Target, a condensation domain-containing protein from Streptomyces (possibly one domain of it): MSFAQQRLWFLDQLDPGSAEYVVPVVFRVRGPLDVGVLGAALDVLVERHEVLRTCFRVGAGGDPVQVVGDPWHVVVEQVDVSGDADALGAGRAAVESFGHRPFDLGEGRLLRAMTVAVGEDDCLFALAMHHVVV

Starting binder, a 118-residue nanobody: QVQLVESGGGLVQAGGSLRLSCAASRSDVIVLGMGWYRQAPGKQRELVADIRVPGGTNYADSVKGRFTIARDNAKNTAYLQMNSLKPEDTAVYYCNALLIGDEVLDLWGQGTQVTVSS

The predicted pose of the binder on its target:
Amino acid sequence: MSFAQQRLWFLDQLDPGSAEYVVPVVFRVRGPLDVGVLGAALDVLVERHEVLRTCFRVGAGGDPVQVVGDPWHVVVEQVDVSGDADALGAGRAAVESFGHRPFDLGEGRLLRAMTVAVGEDDCLFALAMHHVVV
Amino acid sequence: QVQLVESGGGLVQAGGSLRLSCAASRSDVIVLGMGWYRQAPGKQRELVADIRVPGGTNYADSVKGRFTIARDNAKNTAYLQMNSLKPEDTAVYYCNALLIGDEVLDLWGQGTQVTVSS
Repeated sequence: MSFAQQRLWFLDQLDPGSAEYVVPVVFRVRGPLDVGVLGAALDVLVERHEVLRTCFRVGAGGDPVQVVGDPWHVVVEQVDVSGDADALGAGRAAVESFGHRPFDLGEGRLLRAMTVAVGEDDCLFALAMHHVVV
Repeated sequence: QVQLVESGGGLVQAGGSLRLSCAASRSDVIVLGMGWYRQAPGKQRELVADIRVPGGTNYADSVKGRFTIARDNAKNTAYLQMNSLKPEDTAVYYCNALLIGDEVLDLWGQGTQVTVSS
């Protein structure tokens, strides 16, 4: 575990409910988007990158340790705000709320995904991860 | 149809530098990760460096401090700056990209020869 990872883990232990170290990434997608394909692509990332399937826990003596787990399935959350008068504004608010959800470093699974339909063939695709996996 | 367009290889003396580039041929796909693998004759293909959208870069131990990967997301392009090249860096370098189009696409470039003479 790097010094940067240890620092982030330590800060998380001080404030476990904080979303301060959550890093969102947002794409605007025009055209059809298959959520099953998105989930499958994210599953490939989790399989390839051990840090995306690592738990950060307290070891003997109180020091942080890493436990690399098995590949896990990323469930893509789906939200539809296309019926709203200000659909894009509602979509941006949903993505903002999504980016404020904290992670549990001890539980792992440090990646989340969401799509927000804002119109026909028009959606926001959001990913959120803990800074420790950046 | 999406393709990876590679450039930047060649012959260089030890201690020299090369810069590889790899671009997705379309800008309307979501590229989750890009990177380079290399394969020397008689050896298995090995990771050199990768960069992913949900954060982070990885480097093989043999290239840390000498190679730098960077990405221009607007152009769906990755660059590998290779400094302080050694004869053991001689290989065919393959760009790889994981992207989302109509389906999951795990694309490989045609390969770029890098030859480092002593």

The site was mostly hydrophobic. It included a helical stretch of the target with Val37, Leu38, Ala41, Val44 and Leu45, and strand residues such as Val25, Phe27, Phe125 and Met129, with polar Arg48 and His49 alongside. All three nanobody CDRs contacted the target. Numbering runs sequentially along each chain and follows no antibody scheme. Nothing was assayed, so every structure and effect on binding here is a model's prediction.

The first variant was Leu32Phe in CDR1, where the leucine rested against the target's Ala41 and Leu45. Predicted binding was far weaker than for the starting design. The model could not place the binder reliably, so the cause is uncertain, but the ring may have been too bulky to lie against the helix.

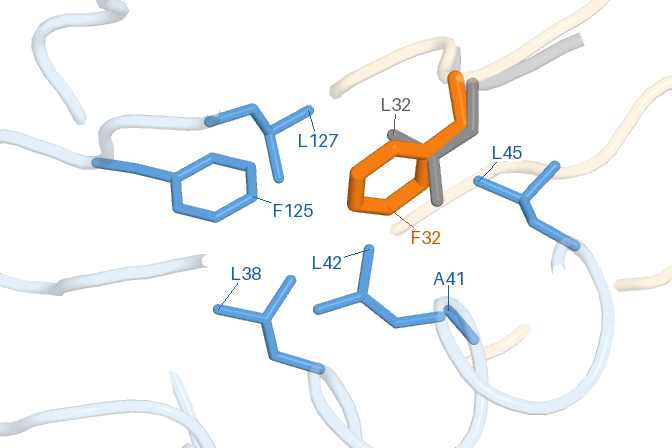
Leu32Phe near target Ala41 and Leu45, with the old side chain in gray, the new one in orange and target residues in blue. Throughout, dashed lines are the polar contacts of just the one model drawn; the discussion ignores those that don't recur across predictions.

Ile30Tyr changed a CDR1 residue that lay against the target's Phe27 and Phe125. It came out far behind in the prediction, again without a trustworthy pose. Aromatic neighbors did not guarantee room for another ring, and tyrosine's size or its hydroxyl could have been the problem.

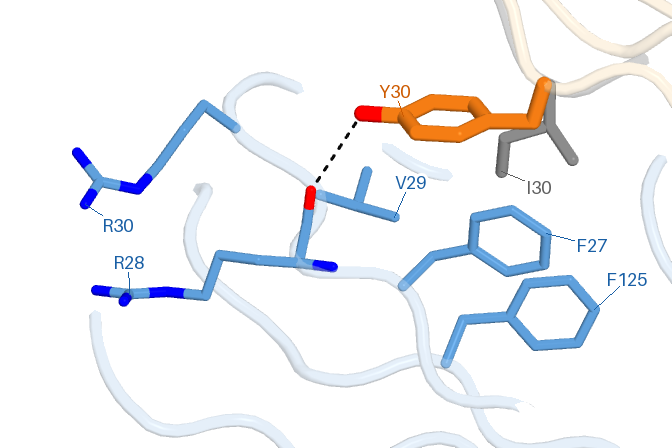
Ile30Tyr with target Phe27, Val29 and Phe125.

Pro54Trp + Val104Leu altered a CDR2 proline touching target Leu111 and Met129, and a CDR3 valine touching Val37, Ala40 and Ala41. The pair was expected to reduce affinity. Trp54 reached Leu45, Leu52, Met129 and Val134, while Leu104 lost Val37. The binder's Arg52 also lost its hydrogen bond to the target's Val133 backbone, and Val53 left Val25. That suggests CDR2 was displaced, though neither edit can be blamed alone.

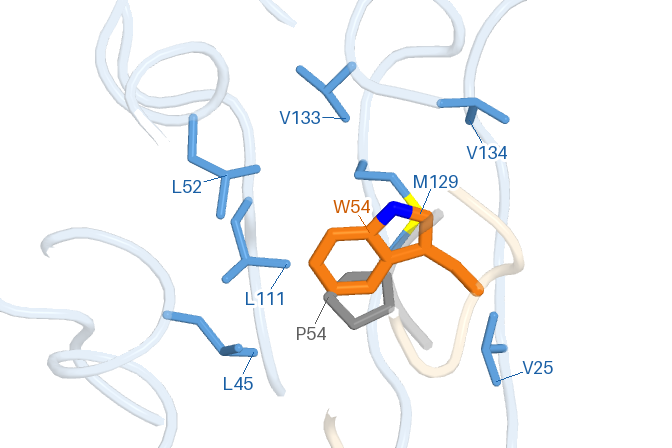
Pro54Trp with target Leu45, Leu52, Leu111, Met129 and Val134.

Leu32Ile swapped the leucine on target Ala41 and Leu45 for its isomer. This was a poorer predicted binder. Ile32 kept both partners, and the binder's Pro54 even gained Val25, so the contacts don't explain the drop. Together with the phenylalanine result, it suggests that leucine's particular shape mattered.

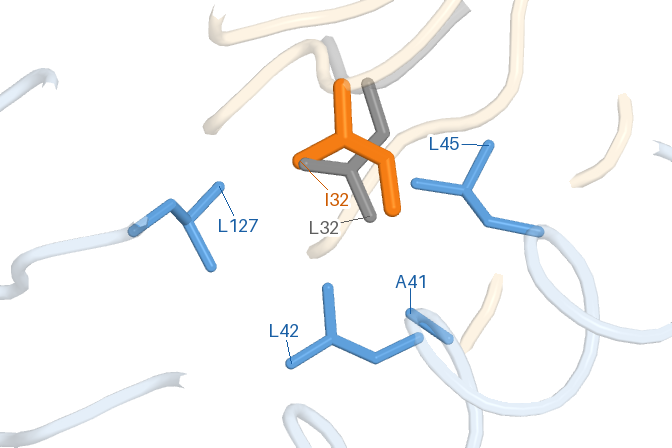
Leu32Ile with target Ala41, Leu42 and Leu45.

Glu103Trp replaced a CDR3 glutamate that only grazed the target's Val37. The variant was predicted to bind far worse. Tryptophan made no more of that contact, and the binder's Val53 lost Val25, which hardly accounts for so large an effect.

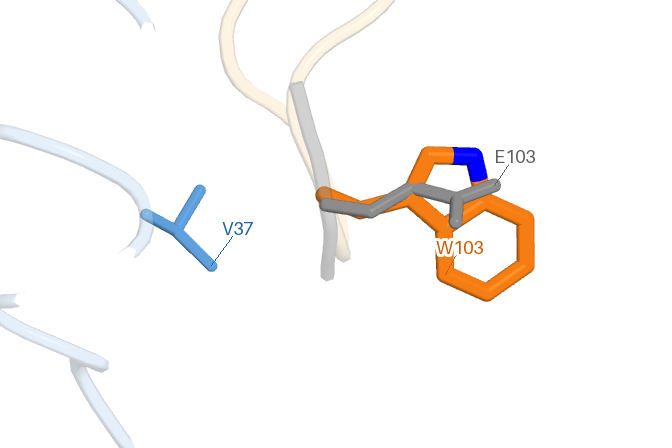
Glu103Trp beside target Val37.

Leu98Arg + Asp106Val changed a CDR3 leucine seated on target Val44 and Leu45, along with an aspartate that formed a salt bridge to Arg48. Predicted binding was much weaker, and no dependable pose emerged. Putting a positive charge on a hydrophobic patch near Arg48 and removing that arginine's acidic partner are both plausible causes, and this variant could not separate them.

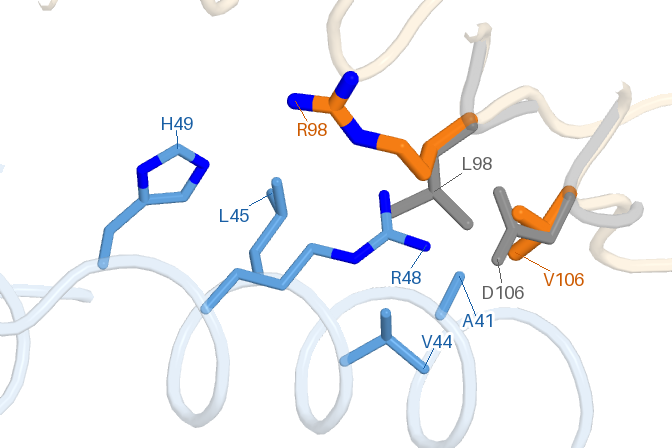
Leu98Arg + Asp106Val laid onto the earlier design's pose, with target Val44, Leu45 and Arg48.

Asp50Trp + Ile100Val involved a CDR2 aspartate that barely reached target His49 and a CDR3 isoleucine on Leu38 and Ala41. The combination was expected to enhance affinity, and it replaced the start as the best design so far. Trp50 lay against Leu45 and His49, while the smaller Val100 kept only Leu38. Elsewhere, the binder's Ile30 gained Val29, Leu32 gained Leu42 and Arg52 hydrogen-bonded to His49, although Val53 lost Val25. The indole may have covered surface that aspartate could not, or the valine may have let the binder settle closer. Neither edit was tried alone.

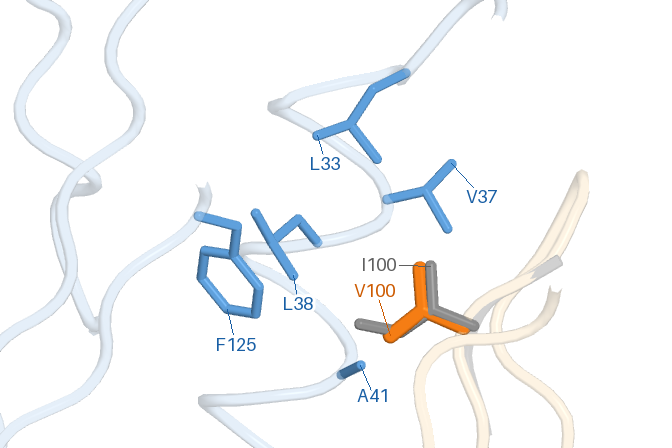
Ile100Val with target Val37, Leu38 and Ala41.

In that design, the binder's Pro54 sat among target Leu45, Leu111, Leu127 and Met129, and the next edit was Pro54Asp. It came out far behind in the prediction. Asp54 retained only Met129, and the Ile30 contact with Val29 and the Arg52 bond to His49 disappeared. A carboxylate is costly to bury among nonpolar side chains, and the loop may also have missed proline's rigidity.

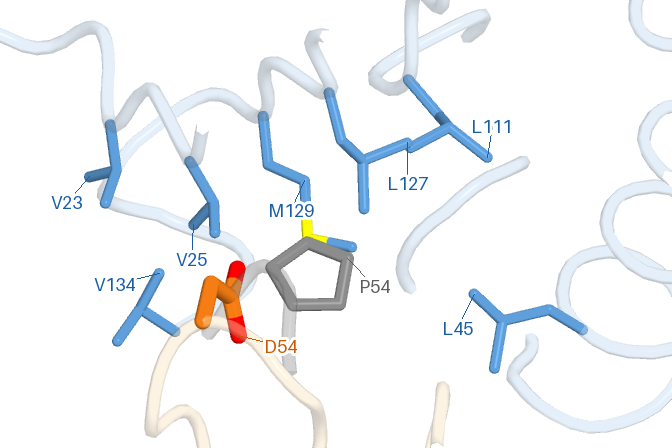
Pro54Asp with target Leu45, Leu111, Leu127 and Met129.

Gly33Glu added a side chain at a CDR1 position with no consistent target contact. Predicted binding was stronger, making this the best design so far. Glu33 lay along the target's Leu45, formed a salt bridge with Arg48 and hydrogen-bonded to His49. The binder's Trp50 gave up Leu45 and Arg52 lost its His49 hydrogen bond, while Arg52, Pro54 and Val100 picked up Met129, Val23 and Val37, respectively. Glutamate probably suited the spot because its methylenes could cover the leucine while its charged tip met the polar pair.

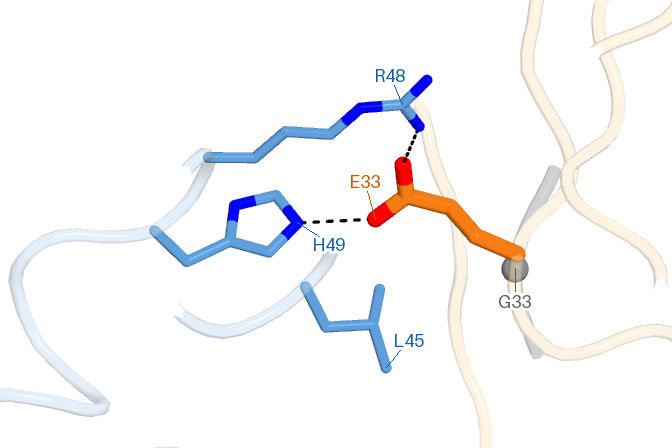
Gly33Glu with target Leu45, Arg48 and His49.

Gly56Val changed a CDR2 glycine that just brushed the target's Val134. Predicted affinity was essentially unchanged, and the edit was not kept. Val56 and Pro54 both settled against Val134, but Arg52 lost Met129 and Pro54 lost Leu127, so the gains and losses may have cancelled.

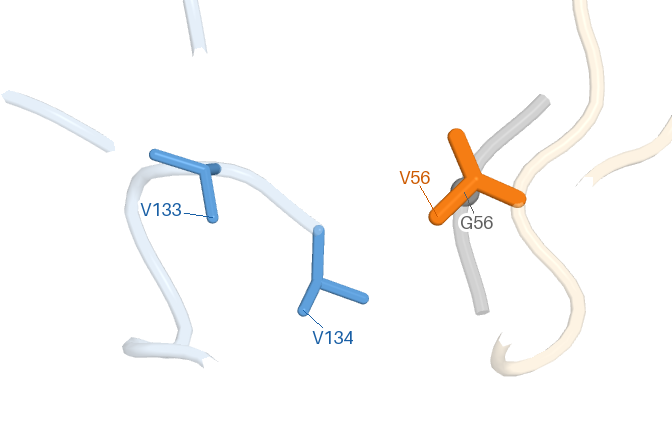
Gly56Val with target Val133 and Val134.

Arg52Tyr replaced the CDR2 arginine that touched target Met129 and hydrogen-bonded to the Val133 backbone. This variant was predicted to bind worse. Tyr52 preserved both interactions and lay against His49 and Leu52, while Pro54 lost Leu127. The contacts offer little explanation, though arginine's charge or flexibility may have counted.

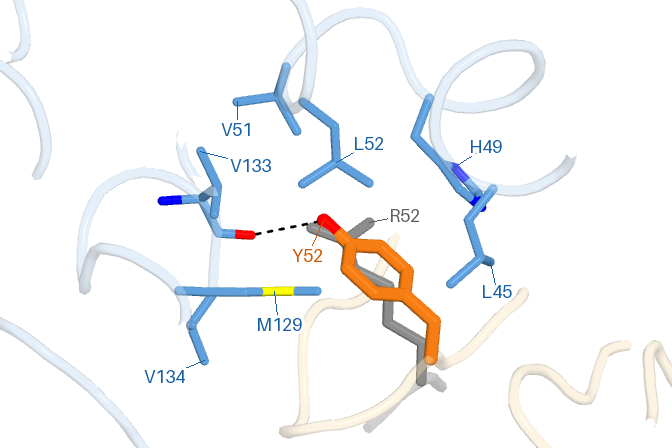
Arg52Tyr with target His49, Leu52, Met129 and Val133.

Asp106Thr edited the CDR3 aspartate paired with the target's Arg48. It was expected to reduce affinity. Thr106 scarcely touched the arginine, suggesting that a neutral hydroxyl could not stand in for the salt bridge.

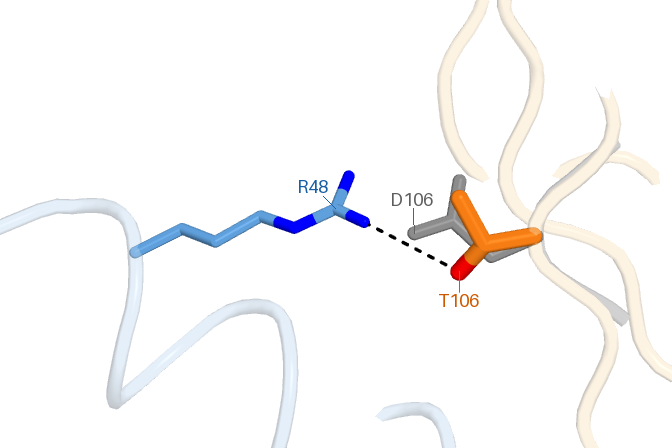
Asp106Thr beside target Arg48.

Asp106Met put a longer, nonpolar side chain in place of the same Arg48 partner. It was a poorer predicted binder than the best design so far. Met106 made only glancing contact with target Val44 and Arg48. As with threonine, the likeliest cause was the missing negative charge.

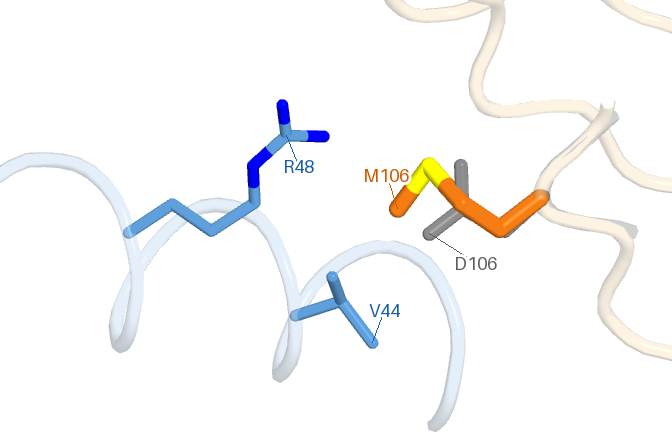
Asp106Met with target Val44 and Arg48.

Gly55Gln changed another CDR2 glycine at the fringe of the target's Val134. It came out about level in the prediction and was not carried forward. Gln55 rested on Val23 and Val134, and the binder's Arg52 gained Leu52, but Val100 lost Val37. The added contact brought no evident net benefit.

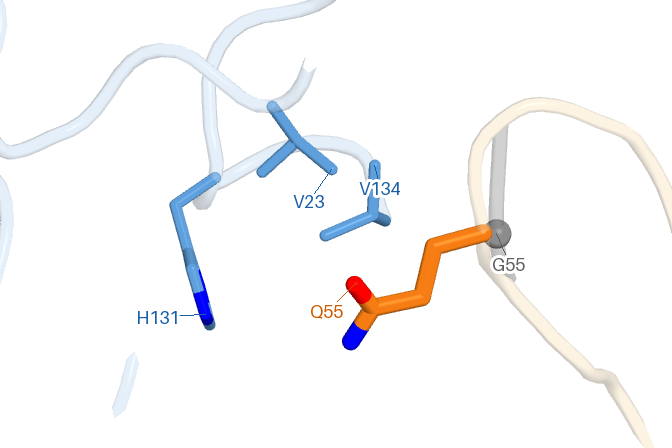
Gly55Gln with target Val23, His131 and Val134.

Gly55Asn put a shorter amide at that same lightly engaged position by Val134. The variant was predicted to bind better and became the best design so far. Asn55 only skimmed target Val23 and Val134, and Arg52 lost Met129, so contacts don't explain the gain. Asparagine adopts glycine-like backbone angles more readily than glutamine does, so it may have suited the loop's shape.

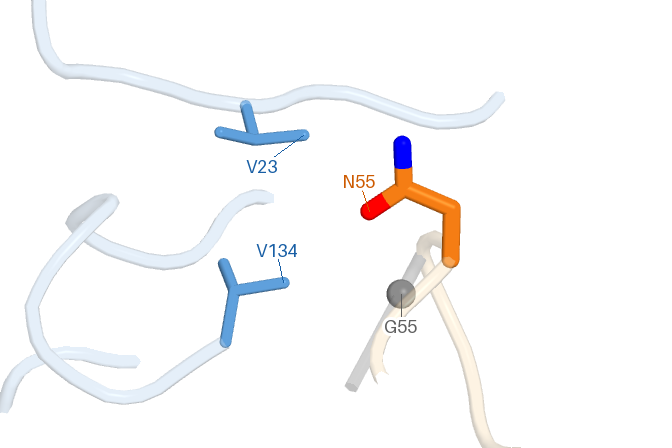
Gly55Asn with target Val23 and Val134.

Pro54His replaced the proline, which by then lay against target Val23, Val25, Met129 and Val134. Predicted binding was far weaker. Yet His54 kept those partners, added Pro24 and Leu127, and hydrogen-bonded to the backbones of Val23 and Leu127. The binder's Glu33 also gained packing on His49, while Arg52 lost His49 and Val53 lost Leu127. More contact at position 54 apparently did not make up for burying a polar ring or giving up proline's hold on the loop.

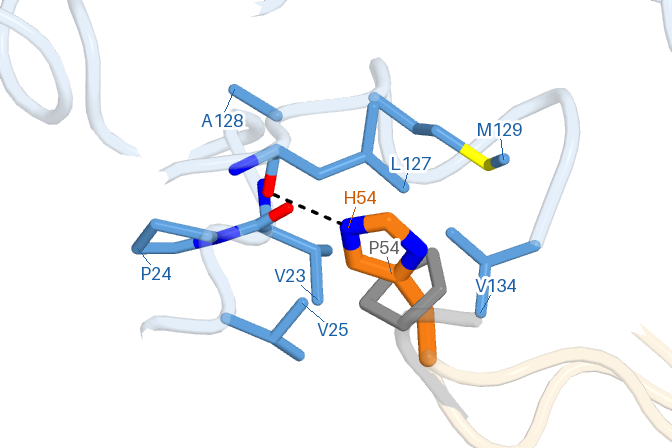
Pro54His with target Val23, Val25, Leu127, Met129 and Val134.

Glu33Ser shortened the CDR1 residue that engaged target Leu45, Arg48 and His49. This was a much poorer predicted binder. Ser33 held no stable contact, and Val100 lost Val37. Like the original glycine, serine presumably lacked the reach and charge to engage the polar pair.

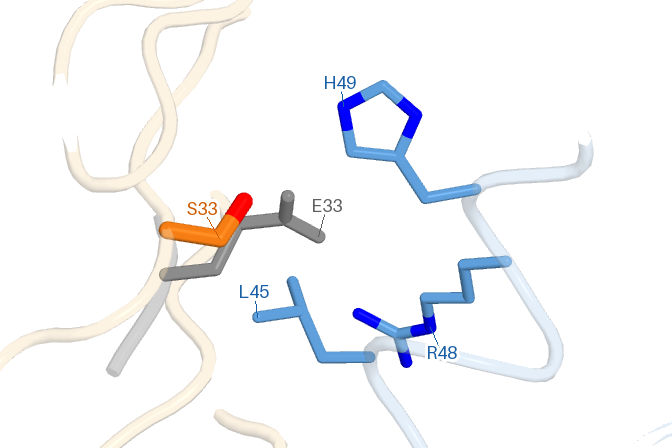
Glu33Ser with target Leu45, Arg48 and His49.

Arg52Glu reversed the charge of the residue that lay on target His49 and hydrogen-bonded to the Val133 backbone. It was expected to reduce affinity sharply. Glu52 kept His49 but lost the hydrogen bond. The binder's Leu32, Trp50 and Val53 lost Leu42, His49 and Phe27, respectively, though Leu98 gained Arg48. Arginine and tyrosine can both donate a hydrogen bond to a backbone carbonyl, whereas a carboxylate cannot, which may be why glutamate fared especially badly.

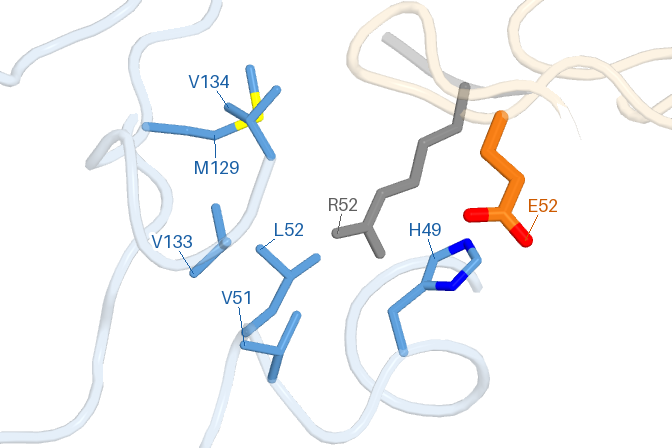
Arg52Glu with target His49, Met129 and Val133.

The best design overall carried Gly33Glu + Asp50Trp + Gly55Asn + Ile100Val. It was predicted to bind far better than the start, and its interface was modelled with confidence.

Final sequence: QVQLVESGGGLVQAGGSLRLSCAASRSDVIVLEMGWYRQAPGKQRELVAWIRVPNGTNYADSVKGRFTIARDNAKNTAYLQMNSLKPEDTAVYYCNALLVGDEVLDLWGQGTQVTVSS

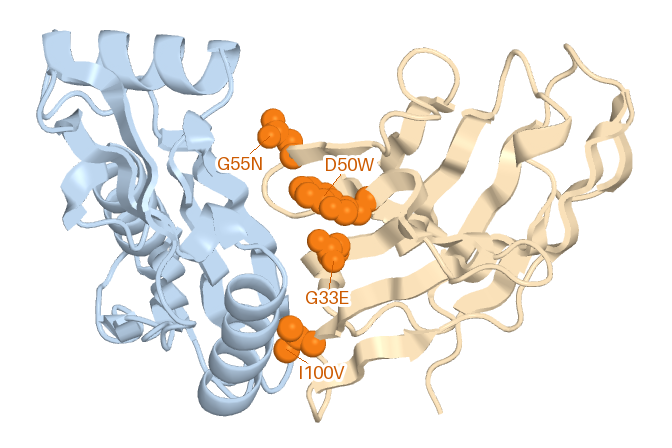
The final complex, with the target in pale blue, the binder in pale orange and side chains that differ from the start as orange spheres.

For this target, the predictions favor closely fitted aliphatic side chains over the hydrophobic surface. The binder's Ile30 covered Phe27, Val29 and Phe125, Leu32 covered Ala41, Leu42 and Leu45, and Val53 and Pro54 lay on the strands. In CDR3, Leu98, Val100 and Val104 followed the helix from Val37 to Leu45, although none was edited on its own.

At the polar patch, the predictions favor acids facing the target's Arg48, with Glu33 long enough to reach His49 too and Asp106 approaching from CDR3. They prefer arginine at binder position 52, donating a hydrogen bond to the Val133 backbone. Asparagine at 55 was favored for unclear reasons, and Trp50 against His49 has support only in combination with Val100.

The predictions argue against aromatic rings at binder positions 30, 32 and 103, isoleucine at 32, polar or charged replacements for Pro54, an acid at 52, and the loss of either acid facing Arg48. Extra contacts alone were a poor guide, since those at positions 55 and 56 left predicted binding level and those of His54 came with a large predicted loss.